A tryptophan on a helix, set among acidic residues, was the most distinctive feature of this site on a calcium-binding protein from Actinomycetota. The binder was a nanobody, numbered sequentially along its chain. All structures and changes in binding were computed, and none was measured.

Target sequence: MHSDDDLDELIERIAVDAYGDEGYWCFLQAIENETTSPIPATLVGVPVHLTGIDFDGDERRGLVANVERDGHATTISILDIALPDPQQTTAHVIAAYQRWLGLT

Starting nanobody: QVQLAESGGGLVQPGGSLRLSCSASGGTGIFNRMGWYRQAPGKQRELVASIRSGWTVSTNYADSVKGRFTISRDNVEKRVYLEMNNLKPEDTAVYYCNAFNDFAMYWGQGTQVTVSS

Backbone model:
């Protein structure tokens, strides 16, 4: 439940005065601050656990998520995961990231 | 309250080396990412190198400096270093220390690096 105005306000708080790739680091920090342990997610409808996030400097790929299922781990774009509760804080910050990228 | 202080800049000939240092003081909490950006006159500020210890410990380098620059951290002090080898005129810039804690992103005042014969 995130209005465009709510997301724009959050973007300004997270990435104020950010330039170039700095916004990616700002959002990485913001998402990490809200994520305290492995949390459930889906990857194209498949249940996984979100176990970490990172940024490797590749702006085309953007923020990446480490996900795990049945002992198998992989790294994918954070844009490819969904969280079950869109009102949880982690989902809210990810939504702000998507809007900052211009995807929503 | 957080202050970042850079040192180690200067004038060096092409092919030379410099070591930048940055120390963080003030504030509470842990700086989980520290790094270096640079800005040449008339250009946008760009990432040079970073080191972070979030969920994962990782380093990142700009493609233009890979193999020549090395970032490292002092485990005892709140310090980050940038060892710069095989310097080129294109590396001439003001180098800024950058750090993140749980609350904000912080910048140092910058140190000039000039690579010229």
């Amino acid at each position: 439940m995130h209005s465009d105005d709510d997301l724009d306000e959050l973007i300004e708080r997270i990435a104020v005065d950010a330039y170039g790739d700095e916004g990616y680091w700002c959002f990485l920090q913001a998402i990490e601050n809200e994520t305290t342990s492995p949390i459930p997610a889906t990857l194209v409808g498949v249940p996984v656990h979100l176990t970490g996030i990172d940024f490797d400097g590749d702006e085309r790929r953007g923020l990446v998520a480490n996900v795990e299922r049945d002992g198998h781990a992989t790294t994918i774009s954070i844009l490819d995961i969904a969280l079950p509760d869109p009102q949880q804080t982690t989902a809210h910050v990810i939504a702000a990231y998507q809007r900052w990228l211009g995807l929503t | 309250q957080v202050q970042l202080a850079e040192s180690g800049g200067g004038l060096v000939q092409p092919g030379g080396s410099l070591r930048l240092s940055c120390s963080a003081s003030g504030g509470t909490g842990i700086f989980n990412r520290m790094g270096w950006y640079r800005q040449a006159p008339g250009k946008q500020r760009e990432l040079v190198a970073s080191i972070r210890s979030g969920w994962t410990v990782s380093t990142n380098y700009a493609d233009s400096v890979k193999g020549r620059f090395t970032i490292s951290r002092d485990n005892v002090e709140k310090r980050v270093y940038l060892e710069m080898n095989n310097l080129k005129p294109e590396d001439t810039a003001v180098y800024y220390c950058n750090a993140f804690n749980d609350f904000a992103m912080y910048w140092g005042q910058g140190t000039q690096v000039t690579v010229s014969s």

The starting design, which could not be placed on the target with confidence, served as the initial baseline. Replacement S58E put an acid on a CDR2 position that had no reliable contacts yet. The variant was predicted to bind more weakly than the baseline. Its placement was just as uncertain, so no contact could explain the difference, and S58 stayed.

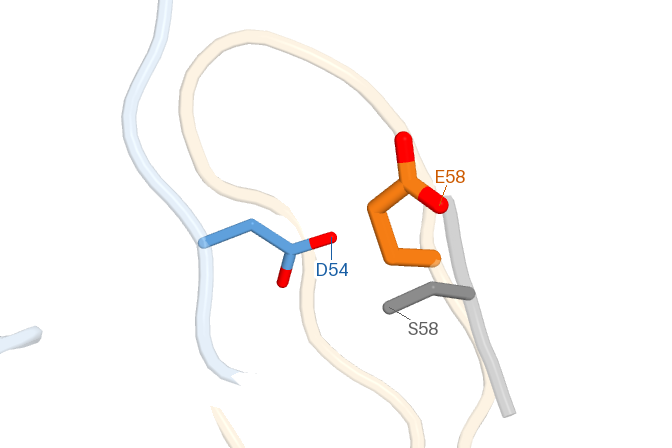
S58E beside the target's D54, with the old side chain in gray, the new one in orange and target residues in blue. Throughout, dashed lines are the polar contacts of just the one model drawn; only those that persist from model to model count as bonds in the text.

A104K replaced a CDR3 alanine, likewise without reliable contacts, with a long, positively charged side chain. This seemed to help predicted binding, and the variant became the baseline. The nanobody now had a credible pose, although K104 only grazed the target's E22. General attraction to the acidic surface may have contributed, since no firm salt bridge accounted for the gain.

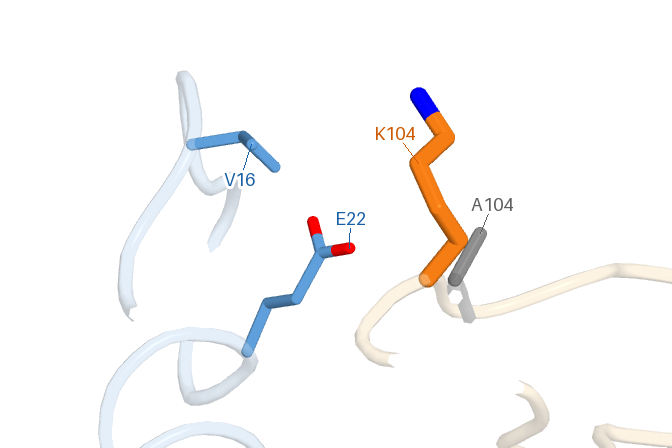
A104K near the target's V16 and E22, with the old binder laid onto the new pose.

F100W enlarged a CDR3 ring that rested against W25, C26 and Q29 on the target's helix. Predicted affinity was far lower than the baseline's. The variant had no dependable pose, which suggested that the indole was too bulky for this spot. F100 was retained.

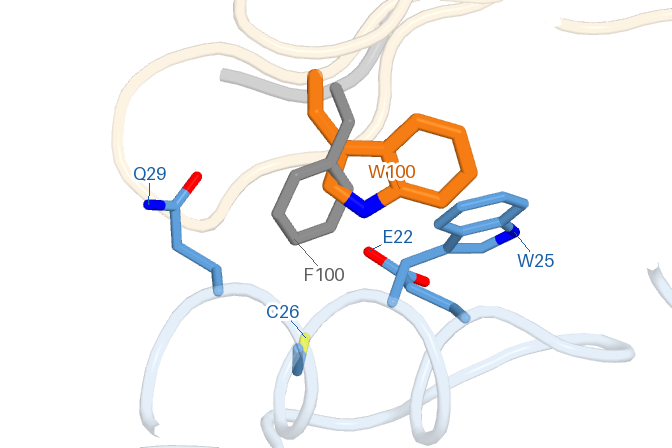
F100W with the target's E22, W25, C26 and Q29, the variant laid onto the earlier design's pose.

T56N changed a CDR2 threonine that lightly brushed the target's strand residues T51, G52 and N66. Once it was introduced, the modelled interaction strengthened, and it was carried forward. N56 made the same faint contacts, but elsewhere the binder's L47 met target G57, its N60 hydrogen-bonded to the backbone of target F55, and the backbone of its D102 bonded to target Q29. Removing a β-branched residue may have let the loop, and with it the nanobody, settle differently.

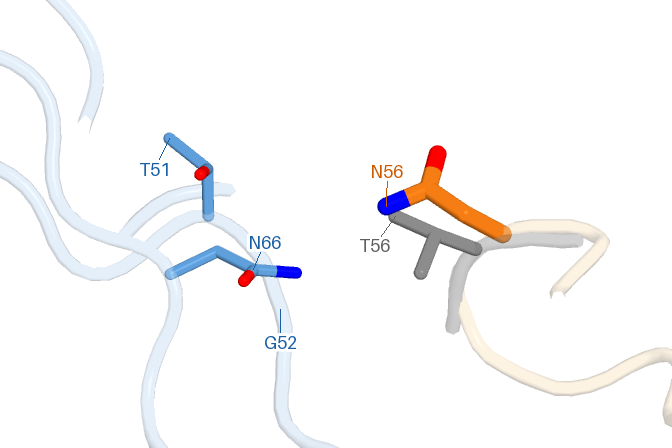
T56N with the target's T51, G52 and N66.

R52K shortened a basic CDR2 residue that lay against the target's L28, formed salt bridges with E32 and D54, and hydrogen-bonded to the backbone of I53. The replacement was predicted to be beneficial and entered the baseline. K52 kept the contacts with L28, E32 and I53, and now simply packed against D54. The binder's N56 settled onto target G52 and bonded to the I53 backbone, and its M105 reached target D21, while N60 lost its bond to target F55. The slimmer lysine probably let CDR2 sit closer to the strand while still supplying a positive charge.

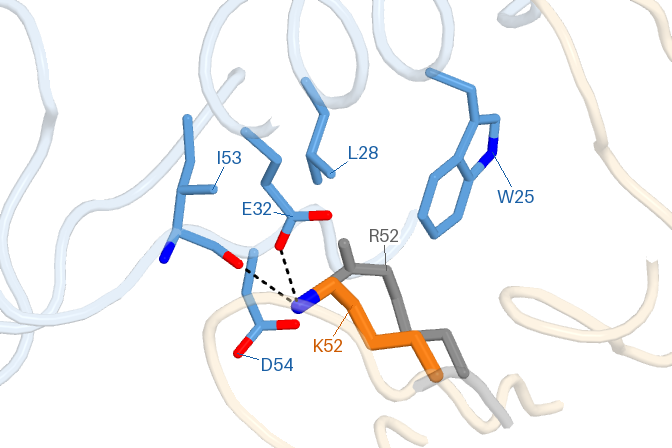
R52K with the target's W25, L28, E32, I53 and D54.

F103Y added a hydroxyl to a CDR3 ring that nestled among the target's I14, C26, Q29 and A30, while its backbone hydrogen-bonded to Q29. The variant was expected to bind more weakly than the baseline and was set aside. Y103 kept those contacts and even bonded to target N33, but the binder's D102 lost its backbone bond to Q29 and its M105 left D21. Accommodating the hydroxyl may have shifted CDR3 at a cost greater than the new bond repaid.

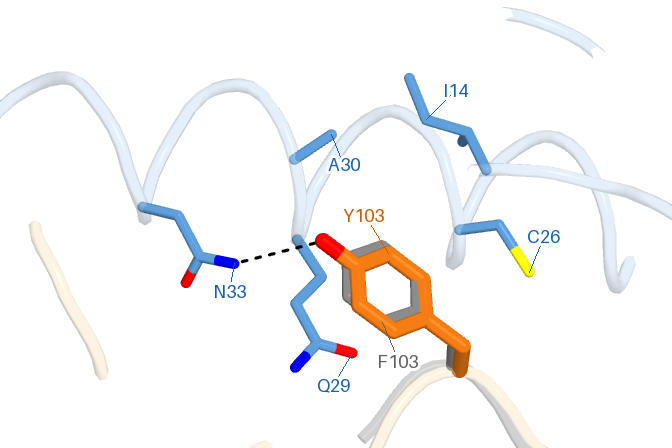
F103Y with the target's I14, C26, Q29, A30 and N33.

R33M removed the charge from a CDR1 residue that leaned on the target's W25. This appeared to help binding in the prediction, and the variant became the baseline. M33 also lay against W25, and the binder's K52 now joined it there, although the backbone bond from D102 to target Q29 disappeared. Methionine plausibly gave the indole a nonpolar partner without placing another positive charge near K52.

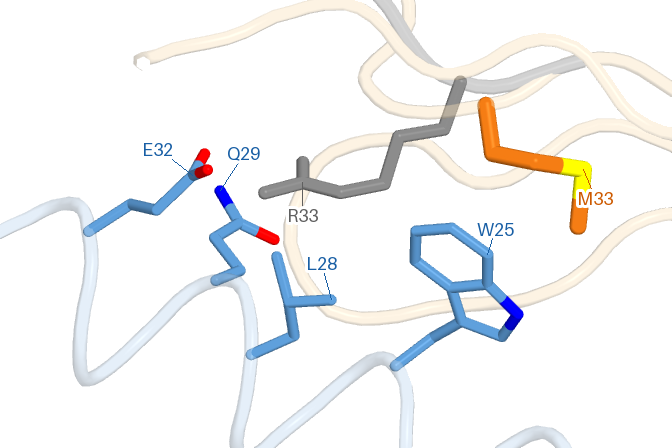
R33M with the target's W25, L28, Q29 and E32.

G54L placed a side chain on a CDR2 glycine that had only glancing contact with the target's E32. Computed affinity was lower than the baseline's, so the glycine stayed. L54 gained no real packing, and the neighbouring W55 of the binder lost its backbone hydrogen bond to E32. The loop may have needed a backbone shape that glycine adopts more easily.

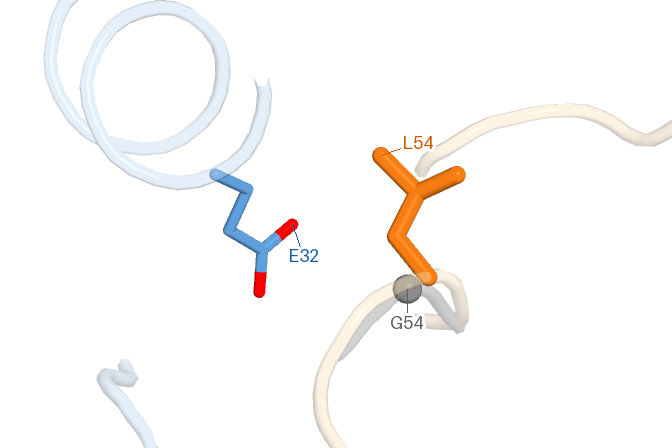
G54L with the target's E32.

S58D put an acid on the CDR2 serine, which by then hydrogen-bonded to the target's D54. With this replacement the predicted interaction weakened, and it was dropped. D58 pressed against D54, turning a hydrogen bond into a close meeting of like charges. Repulsion was the likely cause, and it was consistent with the earlier S58E result, although that variant had offered no reliable pose to inspect.

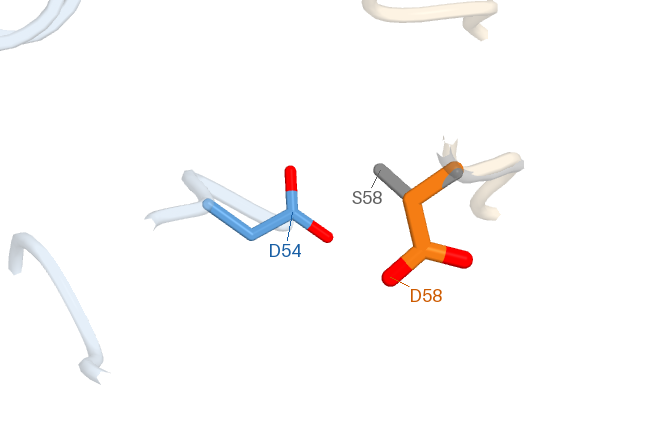
S58D with the target's D54.

W55S cut back a CDR2 tryptophan that spread across the target's E32, T35, S37, L50, T51 and G52 and bonded to E32 through its backbone. The replacement was detrimental to predicted binding and was not kept. S55 made no lasting contact, and the binder's N56 came off target G52. Elsewhere the binder's S50 met target W25, and its K52 exchanged packing on D54 for a salt bridge. These gains apparently could not replace a broad ring lying between helix and strand.

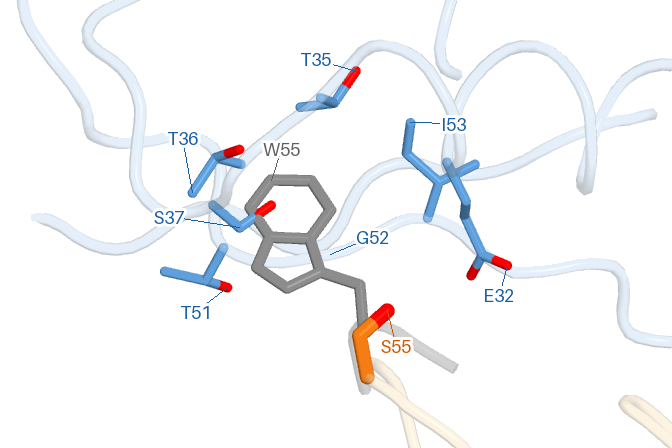
W55S with the target's E32, T35, T36, S37, T51, G52 and I53.

K52S shortened the CDR2 lysine that touched the target's W25, L28 and D54, paired with E32 and bonded to the I53 backbone. The variant was predicted to bind far more weakly, and K52 was retained. S52 barely reached D54, the binder's N56 lost its hold on target G52 and I53, and its M105 lost a backbone bond to target E22. Together with R52K, this suggested that the position needed both reach and positive charge, with lysine fitting better than arginine.

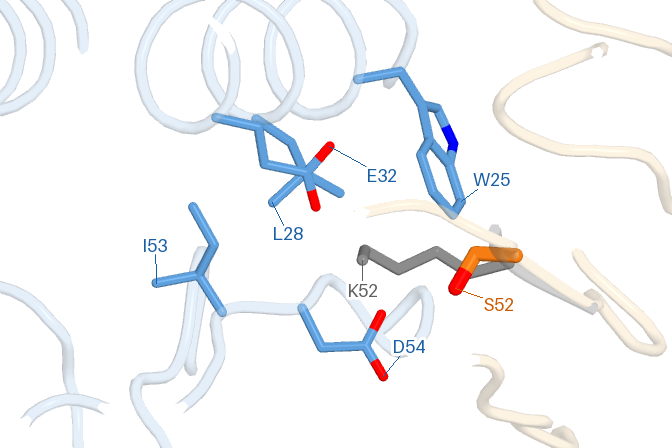
K52S with the target's W25, L28, E32, I53 and D54.

S53Q lengthened a CDR2 serine that only skimmed the target's E32. It seemed not to matter for predicted binding, and the baseline was unchanged. Q53 remained just as peripheral, though the binder's K52 stopped packing on target D54. The position probably lay too far out for either side chain to contribute much.

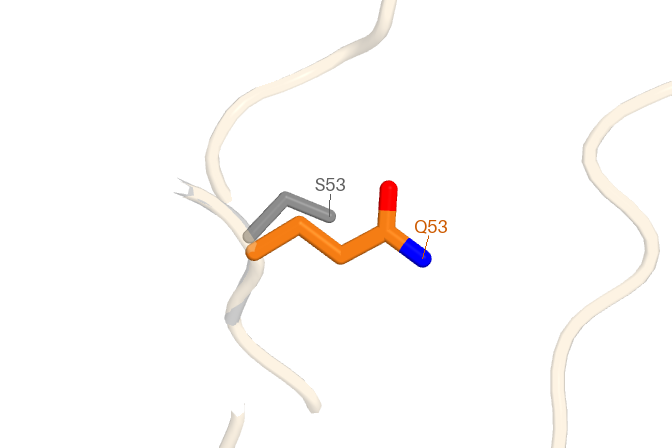
S53Q, with no target residue close enough to be drawn.

F103I substituted a branched aliphatic side chain for the CDR3 ring lodged among the target's I14, C26, Q29 and A30. Modelled affinity was far below the baseline's, and the variant was discarded. I103 held no stable contact, and the binder's M105 lost its backbone bond to target E22. New contacts from the binder's N32, L47 and S50, to target Q29, D56 and W25 respectively, did not compensate. Hydrophobicity alone seemed insufficient without the length and flat shape of the ring.

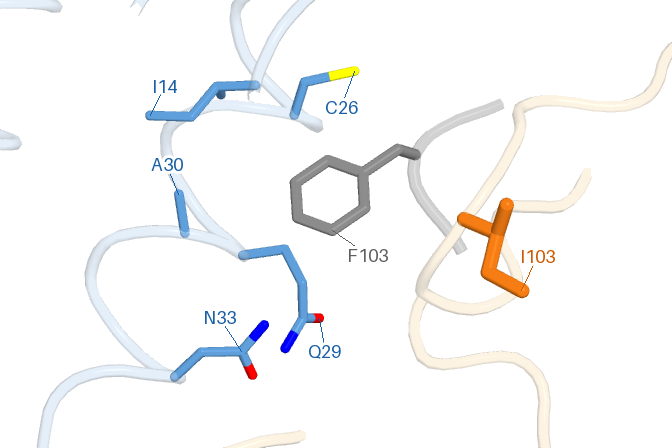
F103I with the target's I14, C26, Q29, A30 and N33.

F103S put a small polar residue in place of the same ring and its helical contacts. The computed interaction weakened greatly, so F103 stayed. S103 only brushed target Q29, without the backbone bond, and the binder's K52 no longer packed on target D54. Across tyrosine, isoleucine and serine, the simplest reading was that this patch suited an aromatic ring with no polar tip.

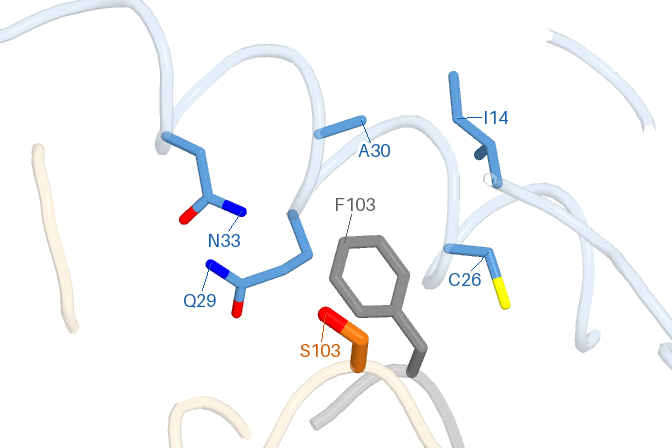
F103S with the target's I14, C26, Q29, A30 and N33.

F100Y added a hydroxyl to the CDR3 ring lying on the target's W25, C26 and Q29. This was predicted to be strongly detrimental and was not carried forward. Y100 kept the packing and added a hydrogen bond to Q29, while the binder's S50 reached target W25 and its W55 reached target I39. Its K52 stopped packing on target D54, and its M105 lost the backbone bond to target E22. The contacts did not explain so large a drop, though crowding would also fit the F100W result.

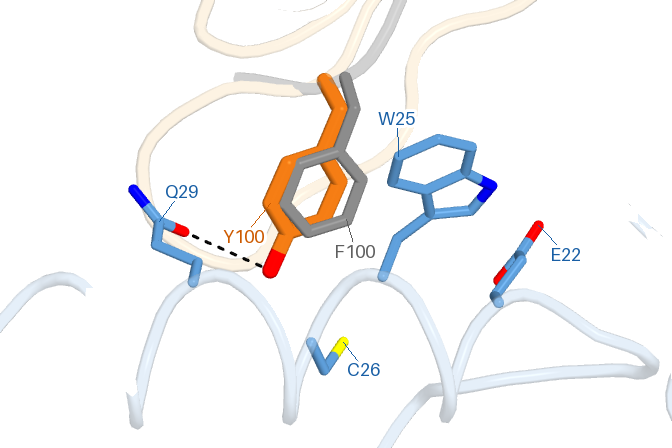
F100Y with the target's E22, W25, C26 and Q29.

F100L exchanged that ring, still on the target's W25, C26 and Q29, for a smaller aliphatic side chain. The variant was predicted to bind more tightly and became the baseline. L100 kept the same partners. The binder's N32 now hydrogen-bonded to target Q29, its Y37 bonded to target W25, and its S50 packed on that indole. Meanwhile its K52 left W25 and its M105 lost the backbone bond to target E22. Since both larger residues had fared poorly, leucine probably covered the patch while letting its neighbours approach the helix.

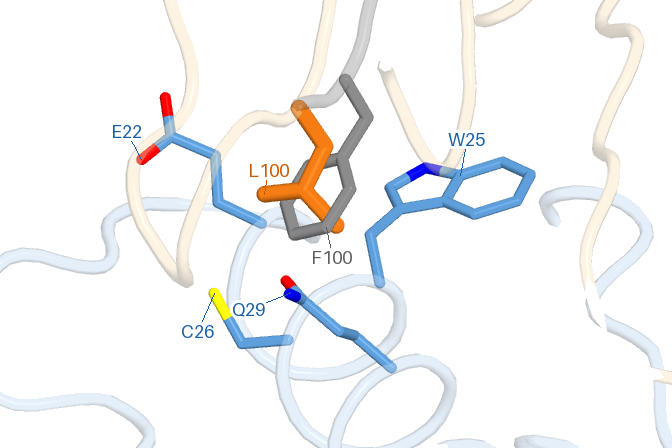
F100L with the target's E22, W25, C26 and Q29.

This variant, carrying R33M, R52K, T56N, F100L and A104K, was the best overall. It was predicted to bind far better than the start, and its interface was modelled with confidence.

Final nanobody: QVQLAESGGGLVQPGGSLRLSCSASGGTGIFNMMGWYRQAPGKQRELVASIKSGWNVSTNYADSVKGRFTISRDNVEKRVYLEMNNLKPEDTAVYYCNALNDFKMYWGQGTQVTVSS

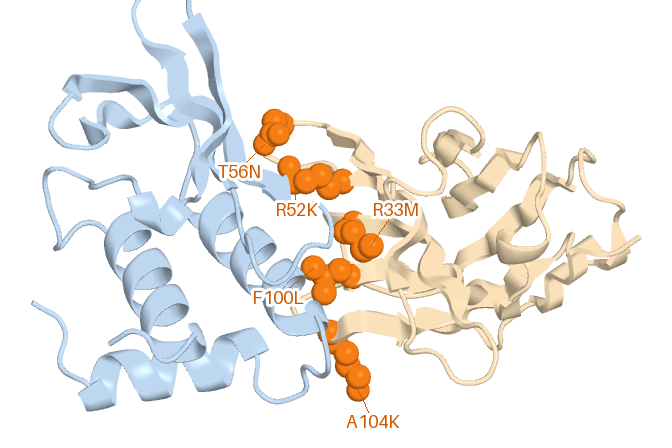
The final complex, with the target in pale blue, the binder in pale orange and the side chains that differ from the start as orange spheres.

The predictions favored a binder that surrounded the target's W25 with mostly nonpolar side chains of moderate size. M33, S50, L100 and M105 packed on it, and Y37 supplied a hydrogen bond. Along the same helix, position 100 preferred leucine to any ring tried, whereas position 103 preferred phenylalanine against target I14, C26, Q29 and A30. The binder's N32 and W107 added hydrogen bonds to target Q29 and E22, though neither position was varied.

Toward the strand, the predictions favored lysine at binder position 52 to pair with target E32, a broad tryptophan at 55, asparagine at 56 along the target's backbone, and a neutral serine at 58 facing target D54. Glycine was preferred to leucine at binder position 54, lysine was preferred to alanine at 104, and 53 tolerated glutamine. The predictions disfavored an acid at 58, small replacements at 52, 55 or 103, isoleucine at 103, and extra bulk at 100. They also disfavored tyrosine at either 100 or 103, even though each gained a hydrogen bond.